Biochemist: The target is a HEPN domain-containing protein from Acidianus, possibly just one domain of it: MNTSSLASEFILRSLRNLKEAREAYDDGDKYYTLIRLNECLSNISNAILALYGVYLIEGDPISSLGYLIETRDLDEKSKSLILEIQELERNINVINYFDESSLKSPSVLARDKDLGSFLEKVTKIFEIVQNIFDEFHP

The starting design is an antibody Fv: VH: DVKLVESGGGLVKPGGSLKLSCAASGFAFHIRWMSWVRQTPEKRLEWVAIIQHDGGEKYYSDSVKGRFTISRDNAKNTLYLQMSSLKSEDTAMYYCTRAGVGLGGYYYIDYWGQGTSVTVSS VL: DIQMTQSPASLSASVGETVTITCRASGNIRSALAWYQQKQGKSPQLLVYNANYLKDGVPSRFSGSGSGTQYSLKINSLQPEDFGSYYCQHYYSYPWTFGGGTKLEIK

Predicted complex (target, then binder):
Amino acid sequence: MNTSSLASEFILRSLRNLKEAREAYDDGDKYYTLIRLNECLSNISNAILALYGVYLIEGDPISSLGYLIETRDLDEKSKSLILEIQELERNINVINYFDESSLKSPSVLARDKDLGSFLEKVTKIFEIVQNIFDEFHP
Amino acid sequence: DVKLVESGGGLVKPGGSLKLSCAASGFAFHIRWMSWVRQTPEKRLEWVAIIQHDGGEKYYSDSVKGRFTISRDNAKNTLYLQMSSLKSEDTAMYYCTRAGVGLGGYYYIDYWGQGTSVTVSS
Amino acid sequence: DIQMTQSPASLSASVGETVTITCRASGNIRSALAWYQQKQGKSPQLLVYNANYLKDGVPSRFSGSGSGTQYSLKINSLQPEDFGSYYCQHYYSYPWTFGGGTKLEIK
């Protein structure tokens, strides 16, 4: 399997995650909305890594995007995209953001306003990555 | 640049058949959902059919269900519409369209072809 | 099935005017709405998706708005190239349906 074929599989997985996140959002399931969005960003990140010939056996693909910034000659748009993915993941990953002072669960911490904004941002990121993939596959 | 070029339109008698083709270039065809939309002589736009990137899912408008078949050949970057049992109300300009991914993974039309004309007349 | 009701069916306006075209959906489409422009003799082109996202390259004098069942396309300071037909379309569910169109003509 070449890197283009691997990248396309990750892109298609991320598209399924995005649809599942929207379905969870429409159903009012805040926790699964966030889980599906995080999975979407992980698959997007693996697609980017695969385009540059990097694939992970284990580890976090989102944090591994920093490897590309340090080891490849990326243009400013690609660097900005990677940083945005990483920042957005930190905001989406409610499992990592436990509020000890209130002892609230991830479901209680999620808000509808934040979820809508996250859906919009992840959708935009997906569009950008799909366009990058199109440039690799004329 | 995204390019969608339809062909195969023409004049056909009621009850006849016609197969439309759409040659795609400038993008990764094999990961995109594709669709057909038609424009009637009255200038109404009507969705006809949509097909998943690998051909696994297909959806049709009620007006063409059972008569039209959407298909694709990813090796040739080509979308097809097989039309049969044609009626006068099928007379339209047929557009090949590419789907973009909208908010929450819903599909919208981000590019249209130039169209191919189908006239169903005795 | 969700039906789109677009108004007005035709509209006359002068260069420099501001116009608004509206679409009403028969059910909540959750901003899964696009606007297309079709100039005489050409295929439609995307202007707006997700109700208010402007496609790259579309002039900022175009704006979309709305939510739920009510949506609008606003064109500020009309230019000669803006005359033509406009269509809304929902993509929330199958079947996709279009509004009836608005023909924008020079006064």

How does it sit?

Structural biologist: Mostly across two target helices. With each chain numbered sequentially, heavy-chain Ile31 lies against the target's Ser8, Ile11, Leu12 and Phe133, while heavy-chain Arg32 and Arg98 form salt bridges with target Asp134. The CDR-H3 loop reaches target Leu15, Arg22, Leu119 and Thr123, and light-chain Tyr49 and Tyr53 hydrogen-bond to target Glu127 and Glu120. All structures and outcomes here are computed, with binding judged from modelled interfaces rather than measured.

Biochemist: What does heavy-chain Tyr106Asp do?

Structural biologist: It scores above the start and becomes the running best. The tyrosine lies against target Arg22 and hydrogen-bonds to target Asp26. Aspartate gives up that bond but forms a salt bridge with Arg22, whose positive charge probably favors an acidic partner. Heavy-chain Tyr107 also shifts from target Leu15 to Lys19.

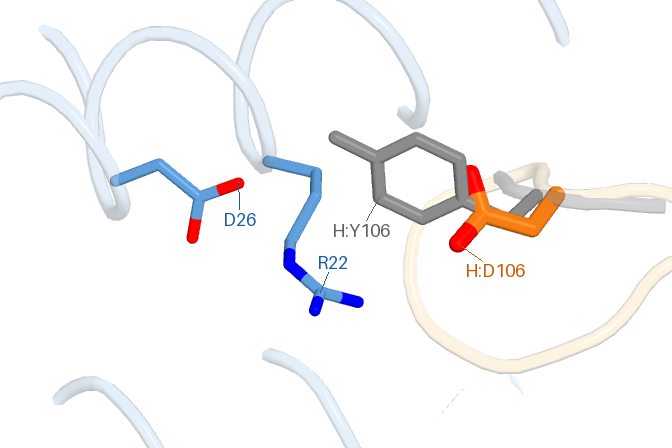
Heavy-chain Tyr106Asp beside target Arg22 and Asp26, with the old side chain gray, the new one orange and target residues blue. Each close-up shows one of several predicted models, with close polar atoms joined by dashes; only those that persist from model to model count as bonds in the text.

Biochemist: And heavy-chain Phe27His with Tyr107Arg?

Structural biologist: That mutant scores below the running best. Histidine sits closer against target Asp134, but arginine replaces a hydrogen bond to target Lys19 with a nearby like charge. Repulsion is a plausible cause, though the swaps aren't separated.

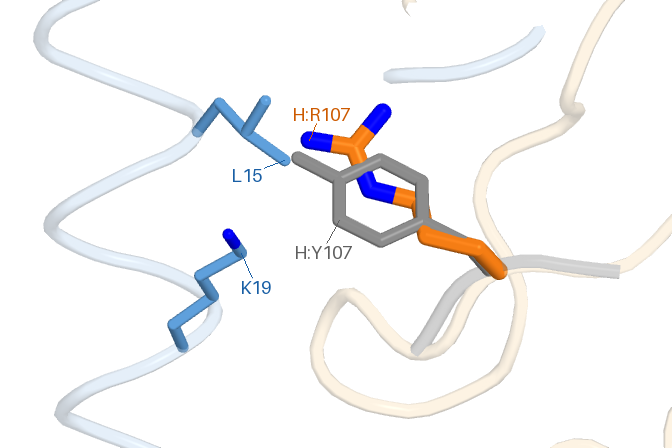
Heavy-chain Tyr107Arg with target Leu15 and Lys19.

Biochemist: How about heavy-chain Leu103Asn?

Structural biologist: It scores far below the running best. Leucine rests against target Leu119 and Glu120, its backbone bonded to target Arg22. With asparagine, the prediction finds no reliable placement, so a lost hydrophobic anchor is only a guess.

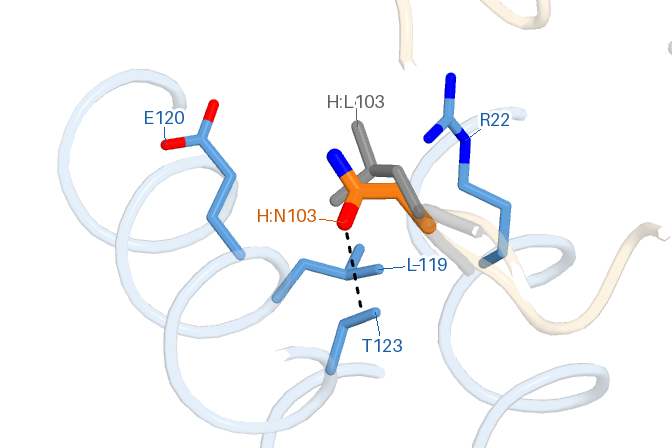
Heavy-chain Leu103Asn with target Arg22, Leu119, Glu120 and Thr123.

Biochemist: Heavy-chain His53Ile together with Arg98Tyr?

Structural biologist: The result is about level with the running best, so neither is kept. Isoleucine extends histidine's contact with target Leu12 to Ser8 and Ile11. Arginine only grazes target Asp134 in this model, and tyrosine finds no steady partner. Losses elsewhere, including heavy-chain Arg32's hydrogen bond to target Gln130, may offset the gain.

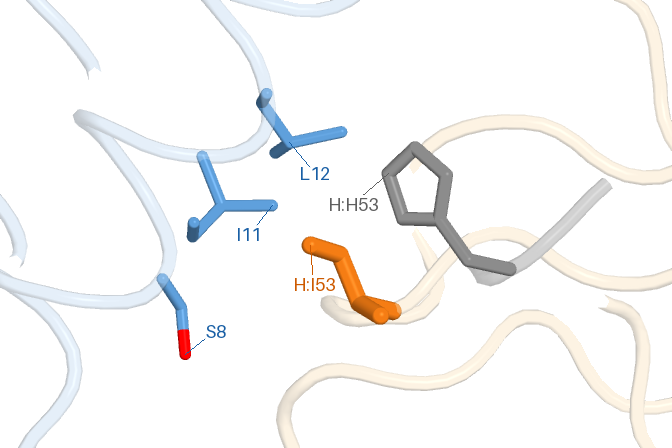
Heavy-chain His53Ile with target Ser8, Ile11 and Leu12.

Biochemist: What about heavy-chain Ile31Thr with Gly102Phe?

Structural biologist: This pair scores above the running best, and both swaps carry forward. Of isoleucine's target partners, the smaller threonine keeps only Leu12. Phenylalanine, however, covers target Glu120 and Thr123, where glycine offers almost nothing. The added surface may outweigh the loss, but this mutant cannot apportion the credit.

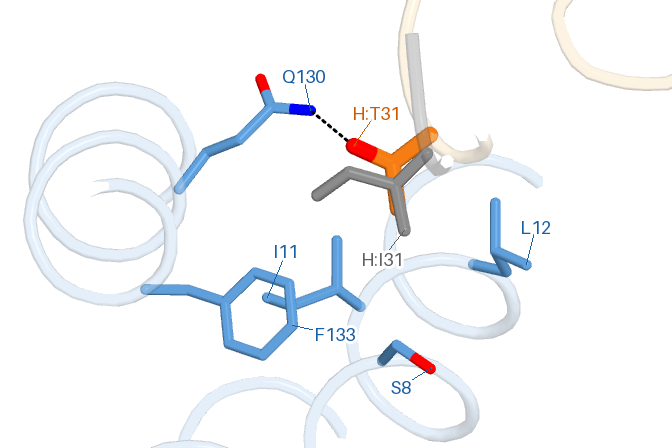
Heavy-chain Ile31Thr with target Ser8, Ile11, Leu12 and Phe133.

Biochemist: And heavy-chain Ala28Tyr?

Structural biologist: It roughly ties the running best, and alanine stays. Both residues touch target Phe133 and His137 and make a backbone hydrogen bond to target Asp134. The ring also reaches target Ser4 and Phe136, and the contacts don't explain why that brings no benefit.

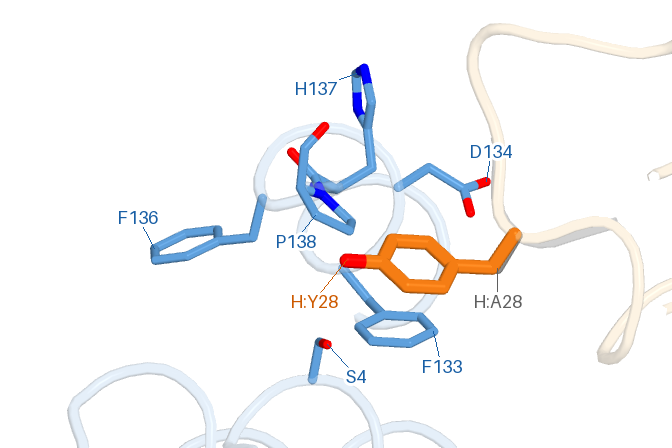
Heavy-chain Ala28Tyr with target Ser4, Phe133, Asp134, Phe136 and His137.

Biochemist: What happens with heavy-chain Leu103Tyr?

Structural biologist: The mutant lands far below the running best. Leucine nestles among target Arg22, Leu119 and Glu120, with backbone bonds to Arg22 and Thr123, whereas tyrosine yields no trustworthy arrangement. Since asparagine also fares badly, the site may need leucine's shape as well as its nonpolar character.

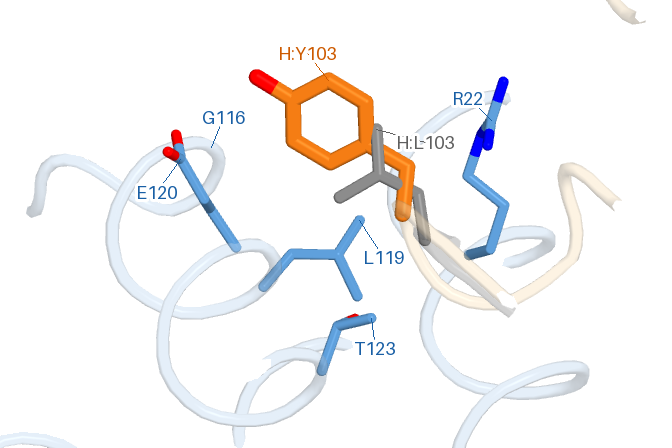
Heavy-chain Leu103Tyr with target Arg22, Leu119, Glu120 and Thr123.

Biochemist: Heavy-chain Gly26His plus Thr31Leu?

Structural biologist: Together they score above the running best and take its place. Glycine only brushes the target's tail, while histidine leans on target Pro138 and bonds to it backbone to backbone. Leucine regains target Ser8, Ile11 and Phe133 alongside Leu12, a largely hydrophobic patch that should suit it better than threonine. Either swap, or both, could be responsible.

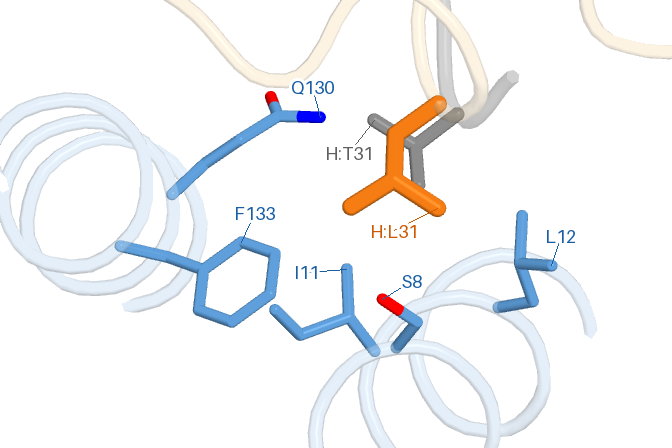
Heavy-chain Thr31Leu with target Ser8, Ile11, Leu12 and Phe133.

Biochemist: How do heavy-chain Leu103Ala and Gly104Ser fare?

Structural biologist: They score far below the running best. Alanine touches target Leu18 and Thr123 but loses leucine's hold on Arg22 and Leu119. Serine, like glycine, hardly meets the target, and the salt bridge from heavy-chain Asp106 disappears. The loop may be less well seated, through either swap.

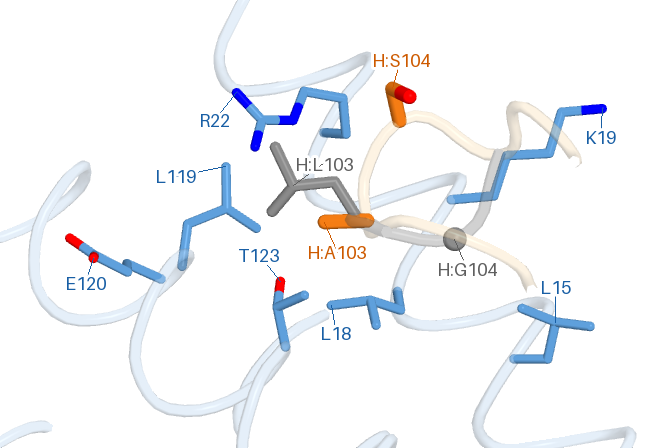
Heavy-chain Leu103Ala and Gly104Ser with target Leu18, Arg22, Leu119 and Thr123.

Biochemist: And heavy-chain Asp106Tyr with light-chain Tyr49Glu?

Structural biologist: That combination falls far below the running best. Heavy-chain Tyr106 hydrogen-bonds to target Arg22 but cannot form the salt bridge. The light-chain tyrosine hydrogen-bonds to target Lys124 and Glu127; glutamate pairs with the lysine but puts a negative charge beside Glu127. Both swaps could hurt, and heavy-chain His26 also loses target Pro138.

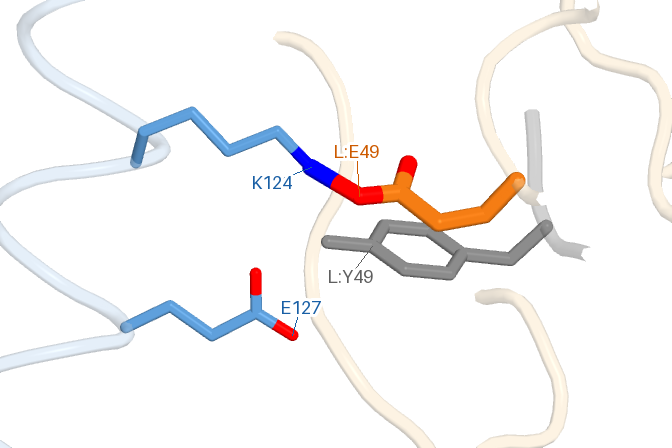
Light-chain Tyr49Glu with target Lys124 and Glu127.

Biochemist: What does heavy-chain Leu103Asn do in the current background?

Structural biologist: It scores below the running best. Asparagine keeps leucine's contacts with target Arg22 and Leu119, and hydrogen-bonds to target Thr123 instead of resting against it. Polar bonds apparently don't make up for leucine's nonpolar surface.

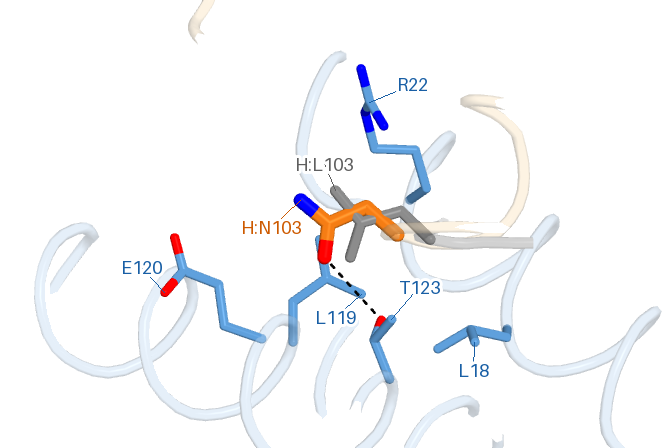
Heavy-chain Leu103Asn with target Arg22, Leu119 and Thr123.

Biochemist: And heavy-chain Leu103Asn with Phe102Gly?

Structural biologist: Those score far below the running best. Glycine all but loses the ring's contact with target Thr123, asparagine leaves target Leu119 for Glu120, and heavy-chain Asp106's salt bridge breaks. The drop exceeds that for asparagine alone, suggesting that phenylalanine helps seat the loop.

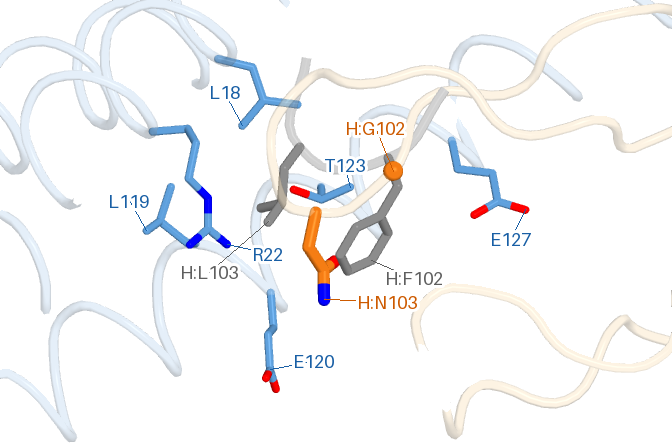
Heavy-chain Leu103Asn and Phe102Gly with target Arg22, Leu119, Glu120 and Thr123.

Biochemist: What about heavy-chain Gly105Tyr?

Structural biologist: It comes in far below the running best. Glycine has no steady partner, and tyrosine reaches target Lys19, Arg22 and Glu23. But heavy-chain Leu103 lets go of target Thr123, so the loop may depend on glycine's small size or flexibility.

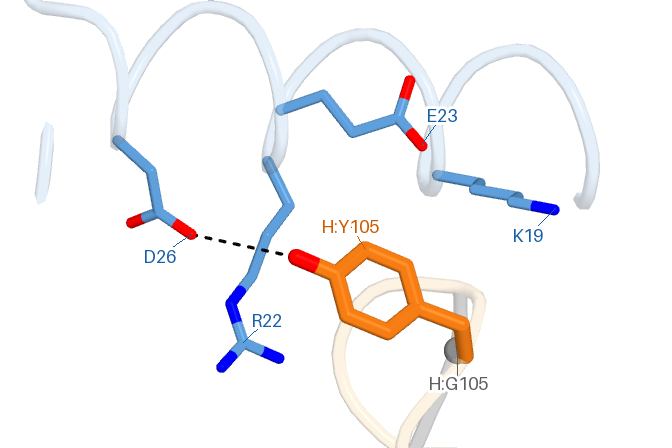
Heavy-chain Gly105Tyr with target Lys19, Arg22 and Glu23.

Biochemist: Heavy-chain Leu103Asn and Gly105Tyr combined?

Structural biologist: The pair scores below the running best. Tyrosine meets target Lys19 and Arg22 and hydrogen-bonds to Asp26. Asparagine bonds to target Thr123 but loses Leu119, and heavy-chain Asp106's salt bridge goes. The contacts don't clearly explain why the drop is milder than with tyrosine alone.

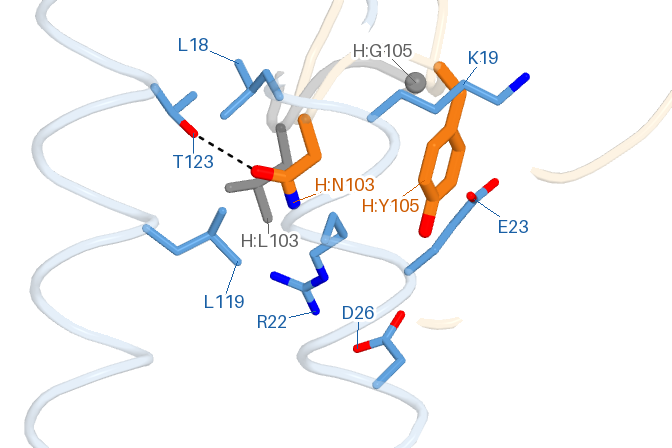
Heavy-chain Leu103Asn and Gly105Tyr with target Lys19, Arg22, Asp26, Leu119 and Thr123.

Biochemist: And heavy-chain Leu103Asn with Asp106Tyr?

Structural biologist: This mutant scores far below the running best. Asparagine retains target Arg22 and Leu119, but tyrosine merely skims Arg22 where aspartate forms a salt bridge. Since asparagine alone costs less, that charge pair probably matters.

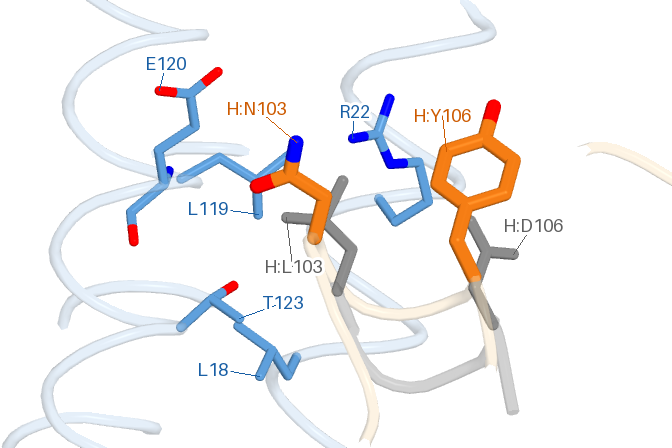
Heavy-chain Leu103Asn and Asp106Tyr with target Arg22, Leu119 and Thr123.

Biochemist: Which design is best overall?

Structural biologist: The one carrying heavy-chain Gly26His, Ile31Leu, Gly102Phe and Tyr106Asp. It scores far above the start, though its predicted interface is only moderately confident. Its sequence is: VH: DVKLVESGGGLVKPGGSLKLSCAASHFAFHLRWMSWVRQTPEKRLEWVAIIQHDGGEKYYSDSVKGRFTISRDNAKNTLYLQMSSLKSEDTAMYYCTRAGVFLGGDYYIDYWGQGTSVTVSS VL: DIQMTQSPASLSASVGETVTITCRASGNIRSALAWYQQKQGKSPQLLVYNANYLKDGVPSRFSGSGSGTQYSLKINSLQPEDFGSYYCQHYYSYPWTFGGGTKLEIK

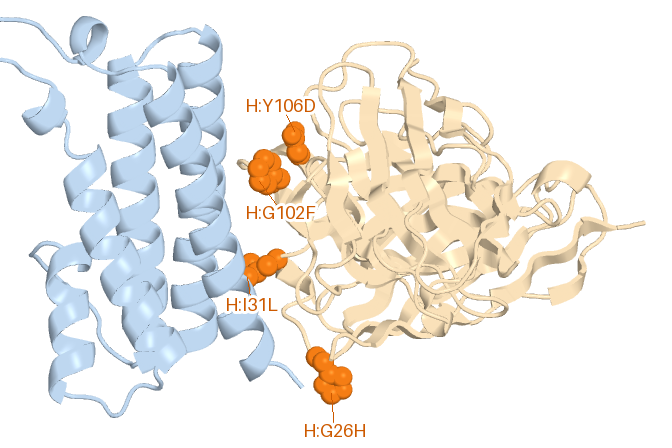
The whole final complex, with the target pale blue, the binder pale orange and side chains that differ from the start as orange spheres.

Biochemist: So what does this target want from a binder?

Structural biologist: The predictions most clearly favor heavy-chain Leu103 against target Arg22, Leu119 and Thr123, and acidic heavy-chain Asp106 opposite Arg22. Heavy-chain Phe102 over target Thr123 appears to support them. With less certainty, they favor an aliphatic side chain at heavy-chain 31 for target Ile11, Leu12 and Phe133, and heavy-chain His26 at target Pro138. The best model also keeps heavy-chain arginines at target Asp134 and light-chain tyrosines at target Glu120, Lys124 and Glu127.

The predictions disfavor polar, tiny or aromatic replacements for heavy-chain Leu103, bulk at heavy-chain Gly105, and probably like charges beside target Lys19 or Glu127. Extra contacts alone bring no dependable predicted gain, especially when they disturb the seating of CDR-H3.